User: What surface does this nanobody cover on its target, a translational machinery protein from Bradyrhizobium?

Target sequence: MSSTATPKTTTTHAHAIVWIDHLTAKIFGMGLTDVDTIVVPAHLASSHLHHKANSVGAGKVESDPNFLVTIGQALQNCTNVLIMGPGNEKTELLHHLQDTHPNIILRVEASDHPTDKEIIARGKEFFGFA

Starting nanobody: QVQLVESGGGSVQPGGSLRLSCVVSGYTISSFYIGWFRQVPGKGLEWVSGIYVSRSVSYYADSVKGRFTISQDNAKNTVYLQMNSLKPEDTAMYYCAARDVKDLSLYPKRYWGKGTQVTVSS

The two are predicted to dock like this:
């Protein structure tokens, strides 16, 4: 079924930086010369319901049940991942990956809404590619 | 004080089914993520499936999708793993483990059971 035009669902790089919030995850797999990009939307998780009660007790509307799994699948070839984000989703992803992909070396940073270019630049700096 | 006890393991032929139970005592499971892991002697621990109890959101490793189903019974403080279409490759010691999703530390405490053996042989 696949073709050369099929969007990537898994990065081929050993290093990736992930930006995650309650709306999306942006995955930038990277090496010395190239970057691939995978975007995983979280919108099946009713993000507007996070407005109601701080989501304590898991609120009434669930996150997309495949959100974290899809991110994990995208990272399955990685050995080193930096996770960034402004909220608790980076910690949820960290804990998920610790369980499902224990061989990935994981690091976490808080971040103030960087552009995609800034995320990529941070990843290259962090991994020593720039 | 949190204790997890697995049960339901045993020996079955290929194509058979088993249901594992993970009974939690000392705390209610409502804020827990509970995962099933398996280990073959001499190999590392493999994540199989997990459930965020309060959200009723479950995840599966690719190797078991379509064959295994995780579920919960909050009145019994129990999580189940229904294992269908079992293969010899599923032979392992199966463990359940729990962590409190409200623990936002980088390395949250994980509570482990002692395991239950599943053997699939022809």
């Amino acid at each position: 079924m696949s073709s050369t035009a099929t969007p990537k669902t898994t990065t081929t790089h050993a290093h990736a930086i992930v930006w995650i919030d309650h709306l999306t995850a942006k995955i930038f797999g990277m090496g010395l010369t190239d970057v691939d990009t995978i975007v995983v939307p979280a919108h099946l998780a009713s993000s507007h319901l996070h407005h109601k009660a701080n989501s304590v007790g898991a609120g009434k509307v669930e996150s997309d049940p495949n959100f974290l799994v899809t991110i994990g699948q995208a990272l399955q070839n990685c050995t080193n991942v930096l996770i960034m984000g402004p909220g608790n989703e980076k910690t949820e992803l960290l804990h998920h990956l610790q369980d499902t992909h224990p061989n990935i070396i994981l690091r976490v940073e808080a971040s103030d809404h960087p552009t995609d270019k800034e995320i990529i630049a941070r990843g290259k700096e962090f991994f020593g590619f720039a | 004080q949190v204790q997890l006890v697995e049960s339901g393991g045993g020996s079955v032929q290929p194509g058979g089914s088993l249901r594992l139970s993970c009974v939690v005592s000392g705390y209610t499971i409502s804020s827990f993520y509970i995962g099933w892991f398996r280990q073959v002697p001499g190999k590392g621990l493999e994540w199989v499936s997990g459930i965020y109890v309060s959200r009723s959101v479950s995840y599966y490793a690719d190797s078991v999708k379509g064959r295994f189903t995780i579920s919960q019974d909050n009145a019994k403080n129990t999580v189940y793993l229904q294992m269908n279409s079992l293969k010899p490759e599923d032979t392992a010691m199966y463990y359940c483990a729990a962590r409190d999703v409200k623990d936002l530390s980088l390395y949250p405490k994980r509570y482990w059971g002692k395991g239950t053996q599943v053997t699939v042989s022809s």

Reply: It covers a mostly helical patch, with target P65, L68 and V69 on one side and the stretch from T91 to T100 on the other. CDR2, CDR3 and some framework residues face it. Numbering is sequential along each chain, with no antibody scheme. All structures and binding effects here come from structure prediction, so they are presumably sensible guesses, but none is measured.

User: Each variant is compared with the reference, the best design so far. What does D103V do to the starting nanobody?

Reply: Predicted affinity falls sharply. Binder D103, in CDR3, only grazes target H95, yet with valine there is no reliable binding pose. So faint a contact does not explain the loss.

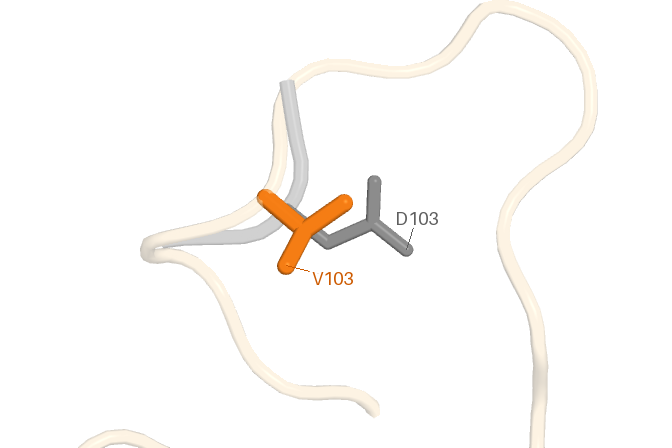
D103V overlaid on the reference pose, with no target residue near enough to draw; close-ups show old side chains in gray, new ones in orange and target residues in blue. Only one of the repeated predictions is pictured each time, with dashes for its possible hydrogen bonds; the text counts only contacts that most of the models share.

User: And D103G?

Reply: Computed binding goes far down here too, again without a dependable pose. A branched hydrophobic side chain and no side chain fare alike, so a small polar group may help shape the loop.

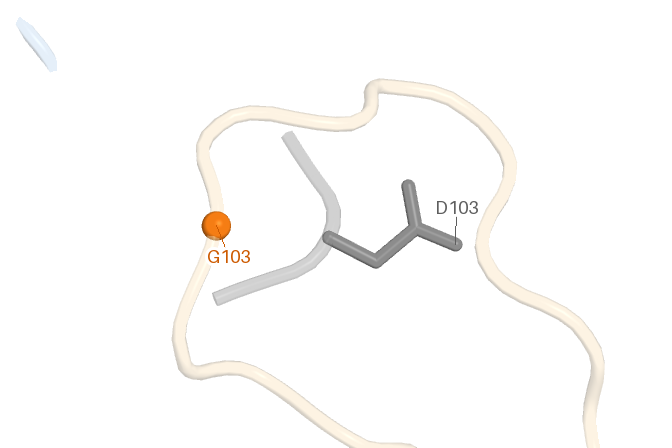
D103G overlaid on the reference pose, with no target residue near enough to draw.

User: What about S54R/L106M?

Reply: There is a large fall in predicted affinity. Binder position 54, in CDR2, makes no stable contact as either residue. In CDR3, L106 rests on target L94 and hydrogen-bonds through its backbone to Q98, whereas methionine lies against target I105 instead. The loop may sit differently, but neither mutation can be singled out.

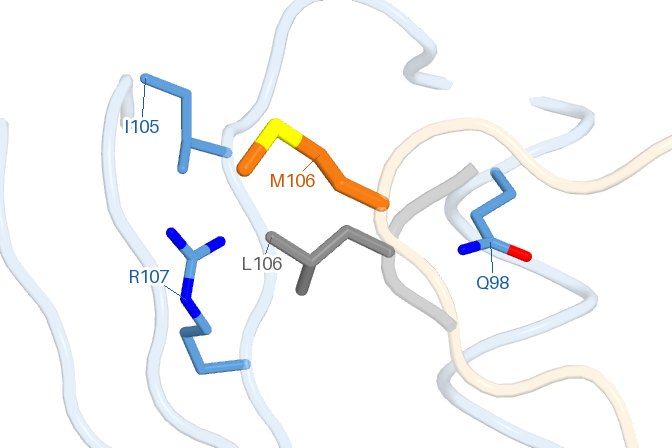
L106M with target Q98, I105 and R107, the old binder overlaid on the new pose.

User: How does Y59F fare?

Reply: Predicted affinity rises, and this variant becomes the reference. The CDR2 tyrosine lies against target P65, L68, V69 and H96; phenylalanine keeps V69 and H96 and reaches T100. Dropping the hydroxyl plausibly lets the ring settle into a partly nonpolar spot. The gain comes even though binder R55 loses its salt bridge to target E92.

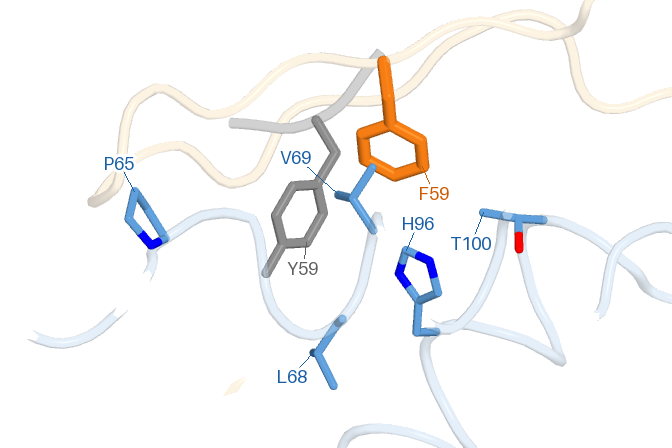
Y59F with target P65, L68, V69, H96 and T100.

User: With F59 in place, what does L104Y do?

Reply: Computed binding goes down. Both side chains at this CDR3 position lean on target N88 and T91, but with tyrosine, binder F59 loses touch with target T100. The bulkier ring may nudge the nanobody out of its fit.

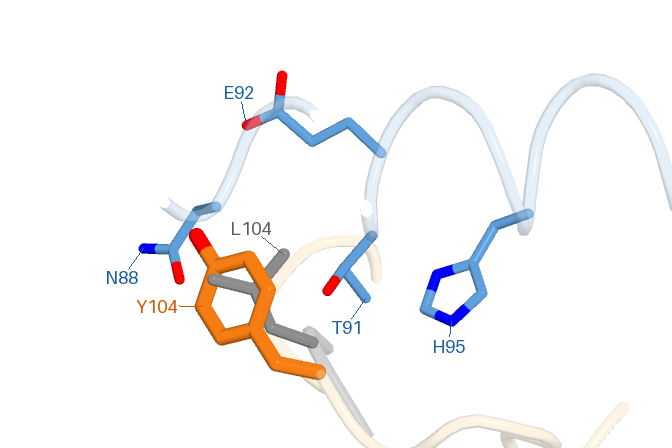
L104Y with target N88, T91, E92 and H95.

User: What happens with R99S?

Reply: Predicted affinity falls steeply. Binder R99, in CDR3, lies against target H95 and forms a salt bridge with target D99. Serine has neither the reach nor the charge for that, which probably explains why no convincing pose emerges.

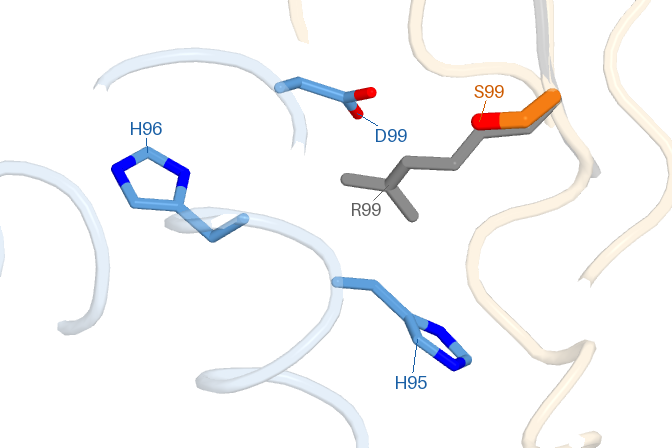
R99S overlaid on the reference pose, with target H95, H96 and D99.

User: And Y33S/L106E?

Reply: Computed binding goes up, making this the new reference. In CDR1, Y33 presses on target D99, which serine only brushes. Binder L106 just skims target L94, H95 and Q98 in the Y59F design, while E106 makes a backbone hydrogen bond to Q98. Elsewhere, binder Y52 gains contact with target P65, V57 with target N66, and R99 with target D99, adding packing to its salt bridge. Removing the tyrosine may give the arginine room, but the credit belongs to the pair.

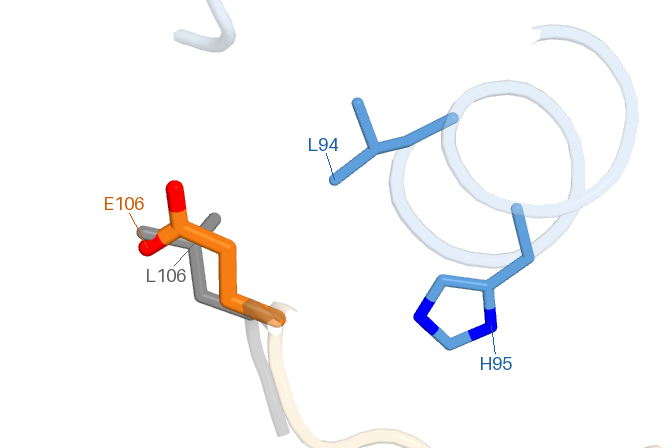
L106E with target L94 and H95.

User: What does V57Q/R110S do to that design?

Reply: It brings a large fall in predicted affinity, with no trustworthy pose. In the reference, V57 of CDR2 nestles against target P65 and N66, and R110 of CDR3 hydrogen-bonds to target Q98 and pairs with D99. A nonpolar contact and a positive charge change together, so either could be responsible.

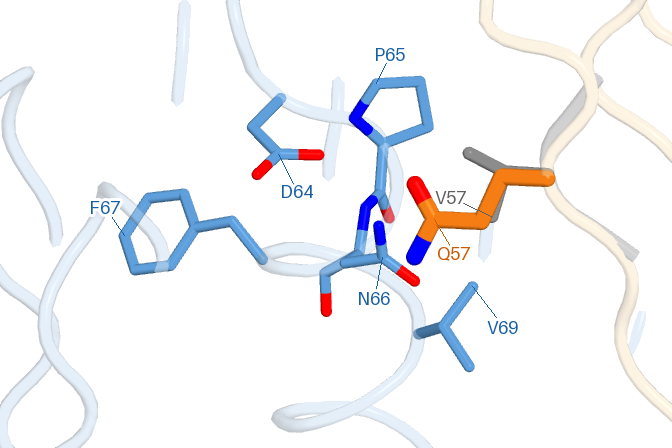
V57Q overlaid on the reference pose, with target D64, P65, N66, F67 and V69.

User: How about Y52S?

Reply: Computed binding goes down a long way. Binder Y52, in CDR2, sits against target P65 and H96 and hydrogen-bonds to H96; serine holds no lasting contact. The pose shifts, separating binder R55 from target P65, V57 from N66, and F59 from T100. The tyrosine appears to brace this whole side of the interface.

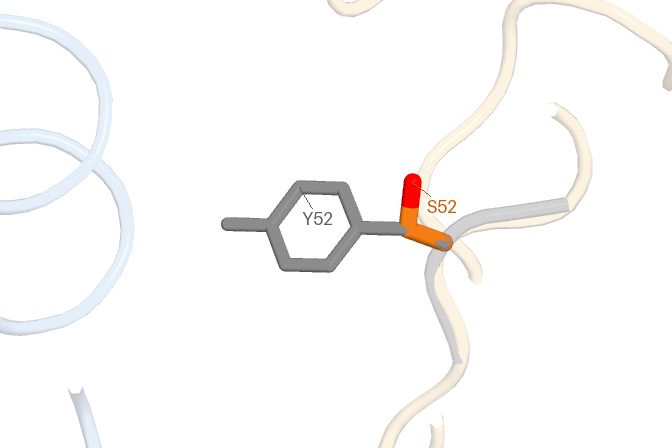
Y52S, the old binder overlaid on the new pose, with no target residue near enough to draw.

User: What is the effect of R110E?

Reply: Predicted affinity falls heavily, and no reliable pose remains. Glutamate puts a negative charge where binder R110 bonds with target Q98 and the acidic D99, likely turning attraction into repulsion. As a lone mutation, it shows that this position matters in its own right.

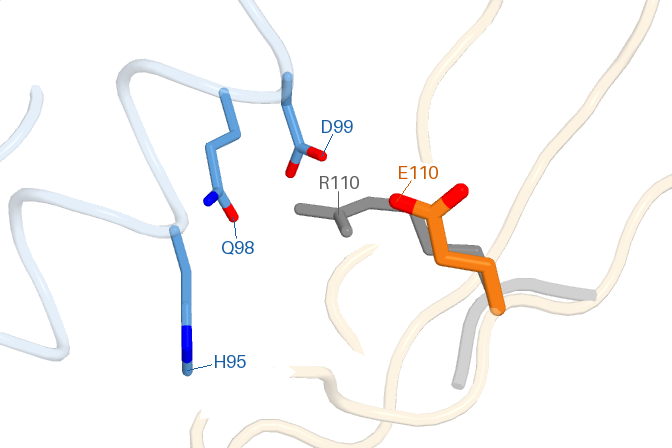
R110E overlaid on the reference pose, with target H95, Q98 and D99.

User: And Y107N/R110V?

Reply: Down goes computed binding, by a wide margin and with no settled pose. Binder Y107, in CDR3, has only a glancing contact with target Q98, while valine at 110 cannot reproduce arginine's bonds to Q98 and D99. Losing the arginine is the likelier cause, though Y107N may contribute.

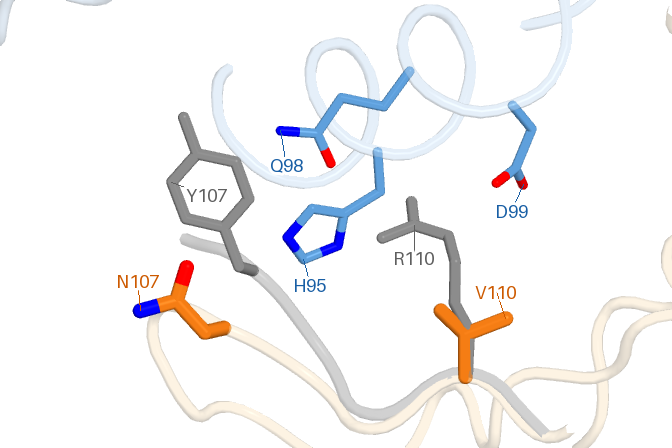
Y107N/R110V overlaid on the reference pose, with target H95, Q98 and D99.

User: What comes of Y52E/R99A?

Reply: Predicted affinity falls drastically, and the pose is uncertain. Glutamate lacks the ring that binder Y52 sets against target P65 and H96, and alanine lacks the charge that R99 offers target D99. Both positions are sensitive when changed alone, so both mutations may hurt.

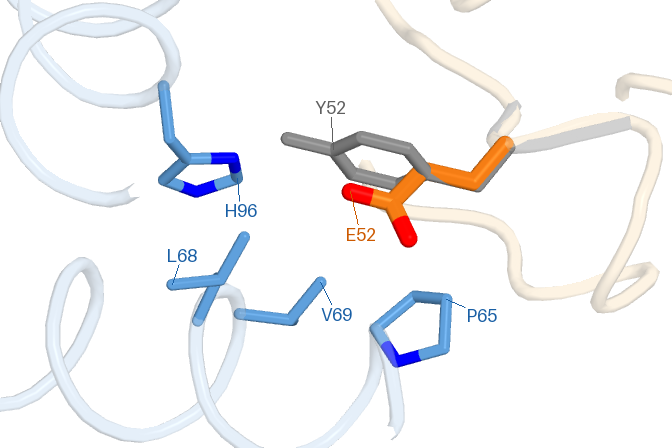
Y52E overlaid on the reference pose, with target P65, L68, V69 and H96.

User: What about Y52N/R55H?

Reply: Computed binding goes down sharply. Binder N52 still touches target P65 but loses tyrosine's packing and hydrogen bond with H96. Nearby in CDR2, H55 keeps arginine's contact with P65 and adds a hydrogen bond to target E62. That new bond apparently cannot make up for losing H96, although the two effects are not separated.

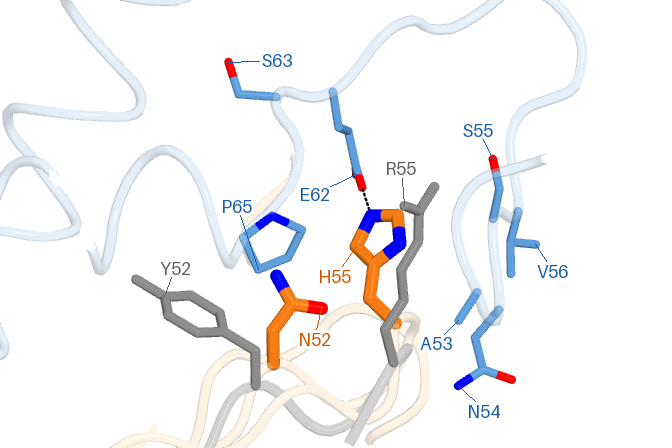
Y52N/R55H with target A53, N54, S55, V56, E62, S63 and P65.

User: How does S105N compare?

Reply: Predicted affinity stays about level, so the reference is kept. This CDR3 residue hydrogen-bonds to target H95 through its backbone, which asparagine does just as serine does.

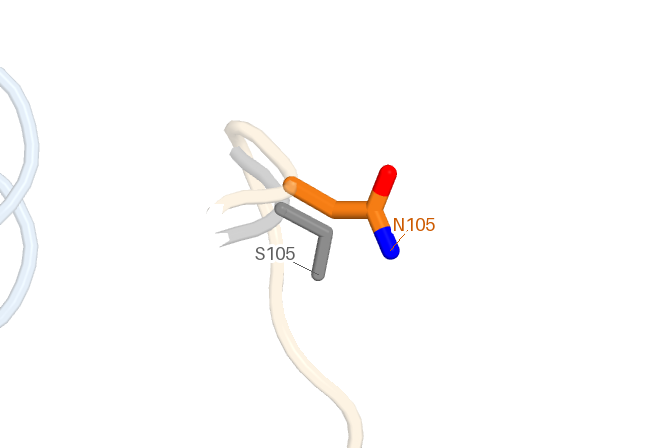
S105N, with no target residue near enough to draw.

User: And S58T?

Reply: Computed binding hardly moves. Although binder position 58 lies between V57 and F59 in CDR2, neither serine nor threonine engages the target consistently, so the extra methyl presumably has little to act on.

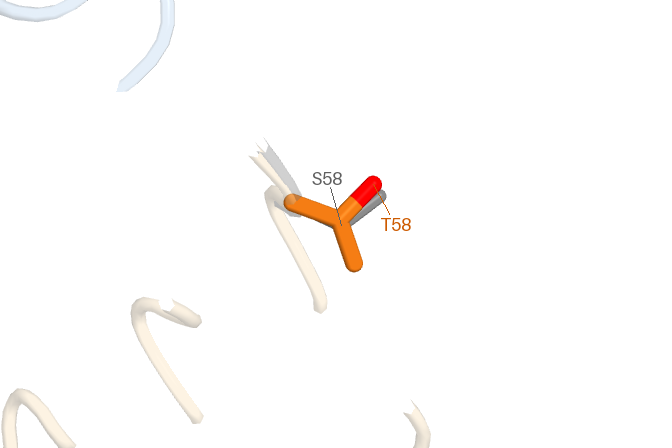
S58T, with no target residue near enough to draw.

User: What does S33V do?

Reply: It leaves predicted affinity much the same, and serine stays. Either small CDR1 side chain only brushes target D99. Binder R55 gains a salt bridge to target D64 while E106 loses its backbone bond to Q98; these changes may offset each other, or both may be minor.

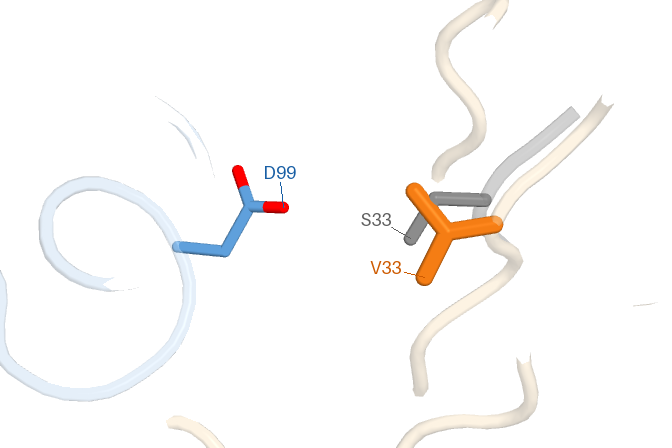
S33V with target D99.

User: What happens with F59Q/R99T?

Reply: Predicted affinity falls far below the reference, without a credible pose. Polar glutamine replaces the ring that fits against target V69, H96 and T100, and threonine cannot form the salt bridge to target D99. Given R99S, the arginine's loss could suffice, leaving the cost of F59Q unknown.

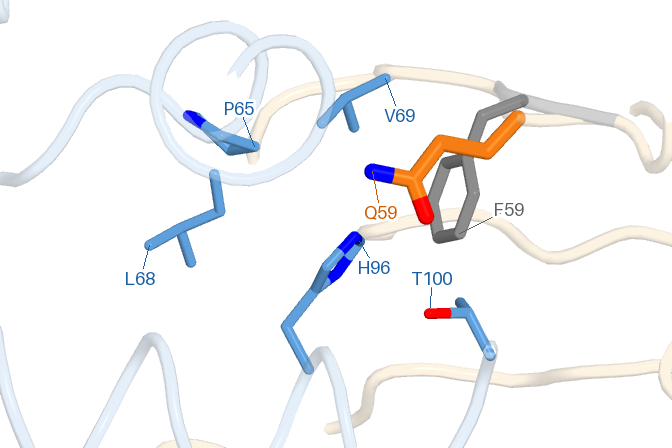
F59Q overlaid on the reference pose, with target P65, L68, V69, H96 and T100.

User: And D103N/S105H?

Reply: Computed binding is essentially unchanged, and the reference stands. Binder N103 grazes target H95 as aspartate does, H105 keeps the backbone bond to H95, and E106 gains one to the same residue. Set beside D103V and D103G, this suggests that position 103 needs an aspartate-like shape and polarity more than a charge, though the background differs.

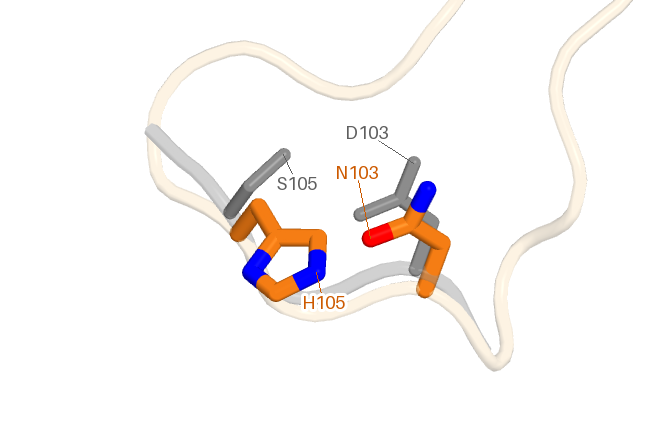
D103N/S105H, with no target residue near enough to draw.

User: Which design comes out best overall?

Reply: It is Y33S/Y59F/L106E, with a confidently modelled interface and predicted affinity far above the start.

Its sequence is: QVQLVESGGGSVQPGGSLRLSCVVSGYTISSFSIGWFRQVPGKGLEWVSGIYVSRSVSFYADSVKGRFTISQDNAKNTVYLQMNSLKPEDTAMYYCAARDVKDLSEYPKRYWGKGTQVTVSS

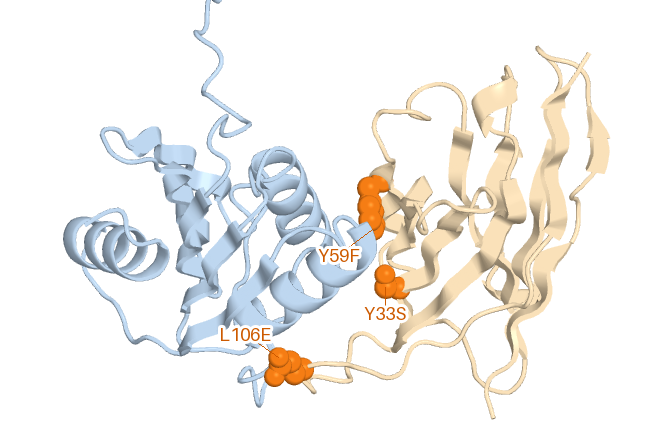
The whole final complex, with the target in pale blue, the binder in pale orange and side chains that differ from the start as orange spheres.

User: So what does this target want from a binder?

Reply: The predictions favor arginines at binder positions 99 and 110, both pairing with target D99, with R99 also against H95 and R110 bonding to Q98. They favor aromatic rings in CDR2: tyrosine at 52 to span target P65 and H96, and phenylalanine over tyrosine at 59 against V69, H96 and T100. Leucine suits binder position 104, beside target N88 and T91, and a small residue at 33 does well in combination with E106. Binder W47, R55, V57 and P108 complete the packing, though none is probed alone.

Binder position 105, which bonds through its backbone, accepts serine, asparagine or histidine, and 58 accepts threonine. The changes to avoid, judging by computed binding, are removing either of the arginines facing target D99, replacing Y52 with a smaller polar residue, putting tyrosine at 104, and placing valine or glycine at 103, which matters despite scarcely meeting the target.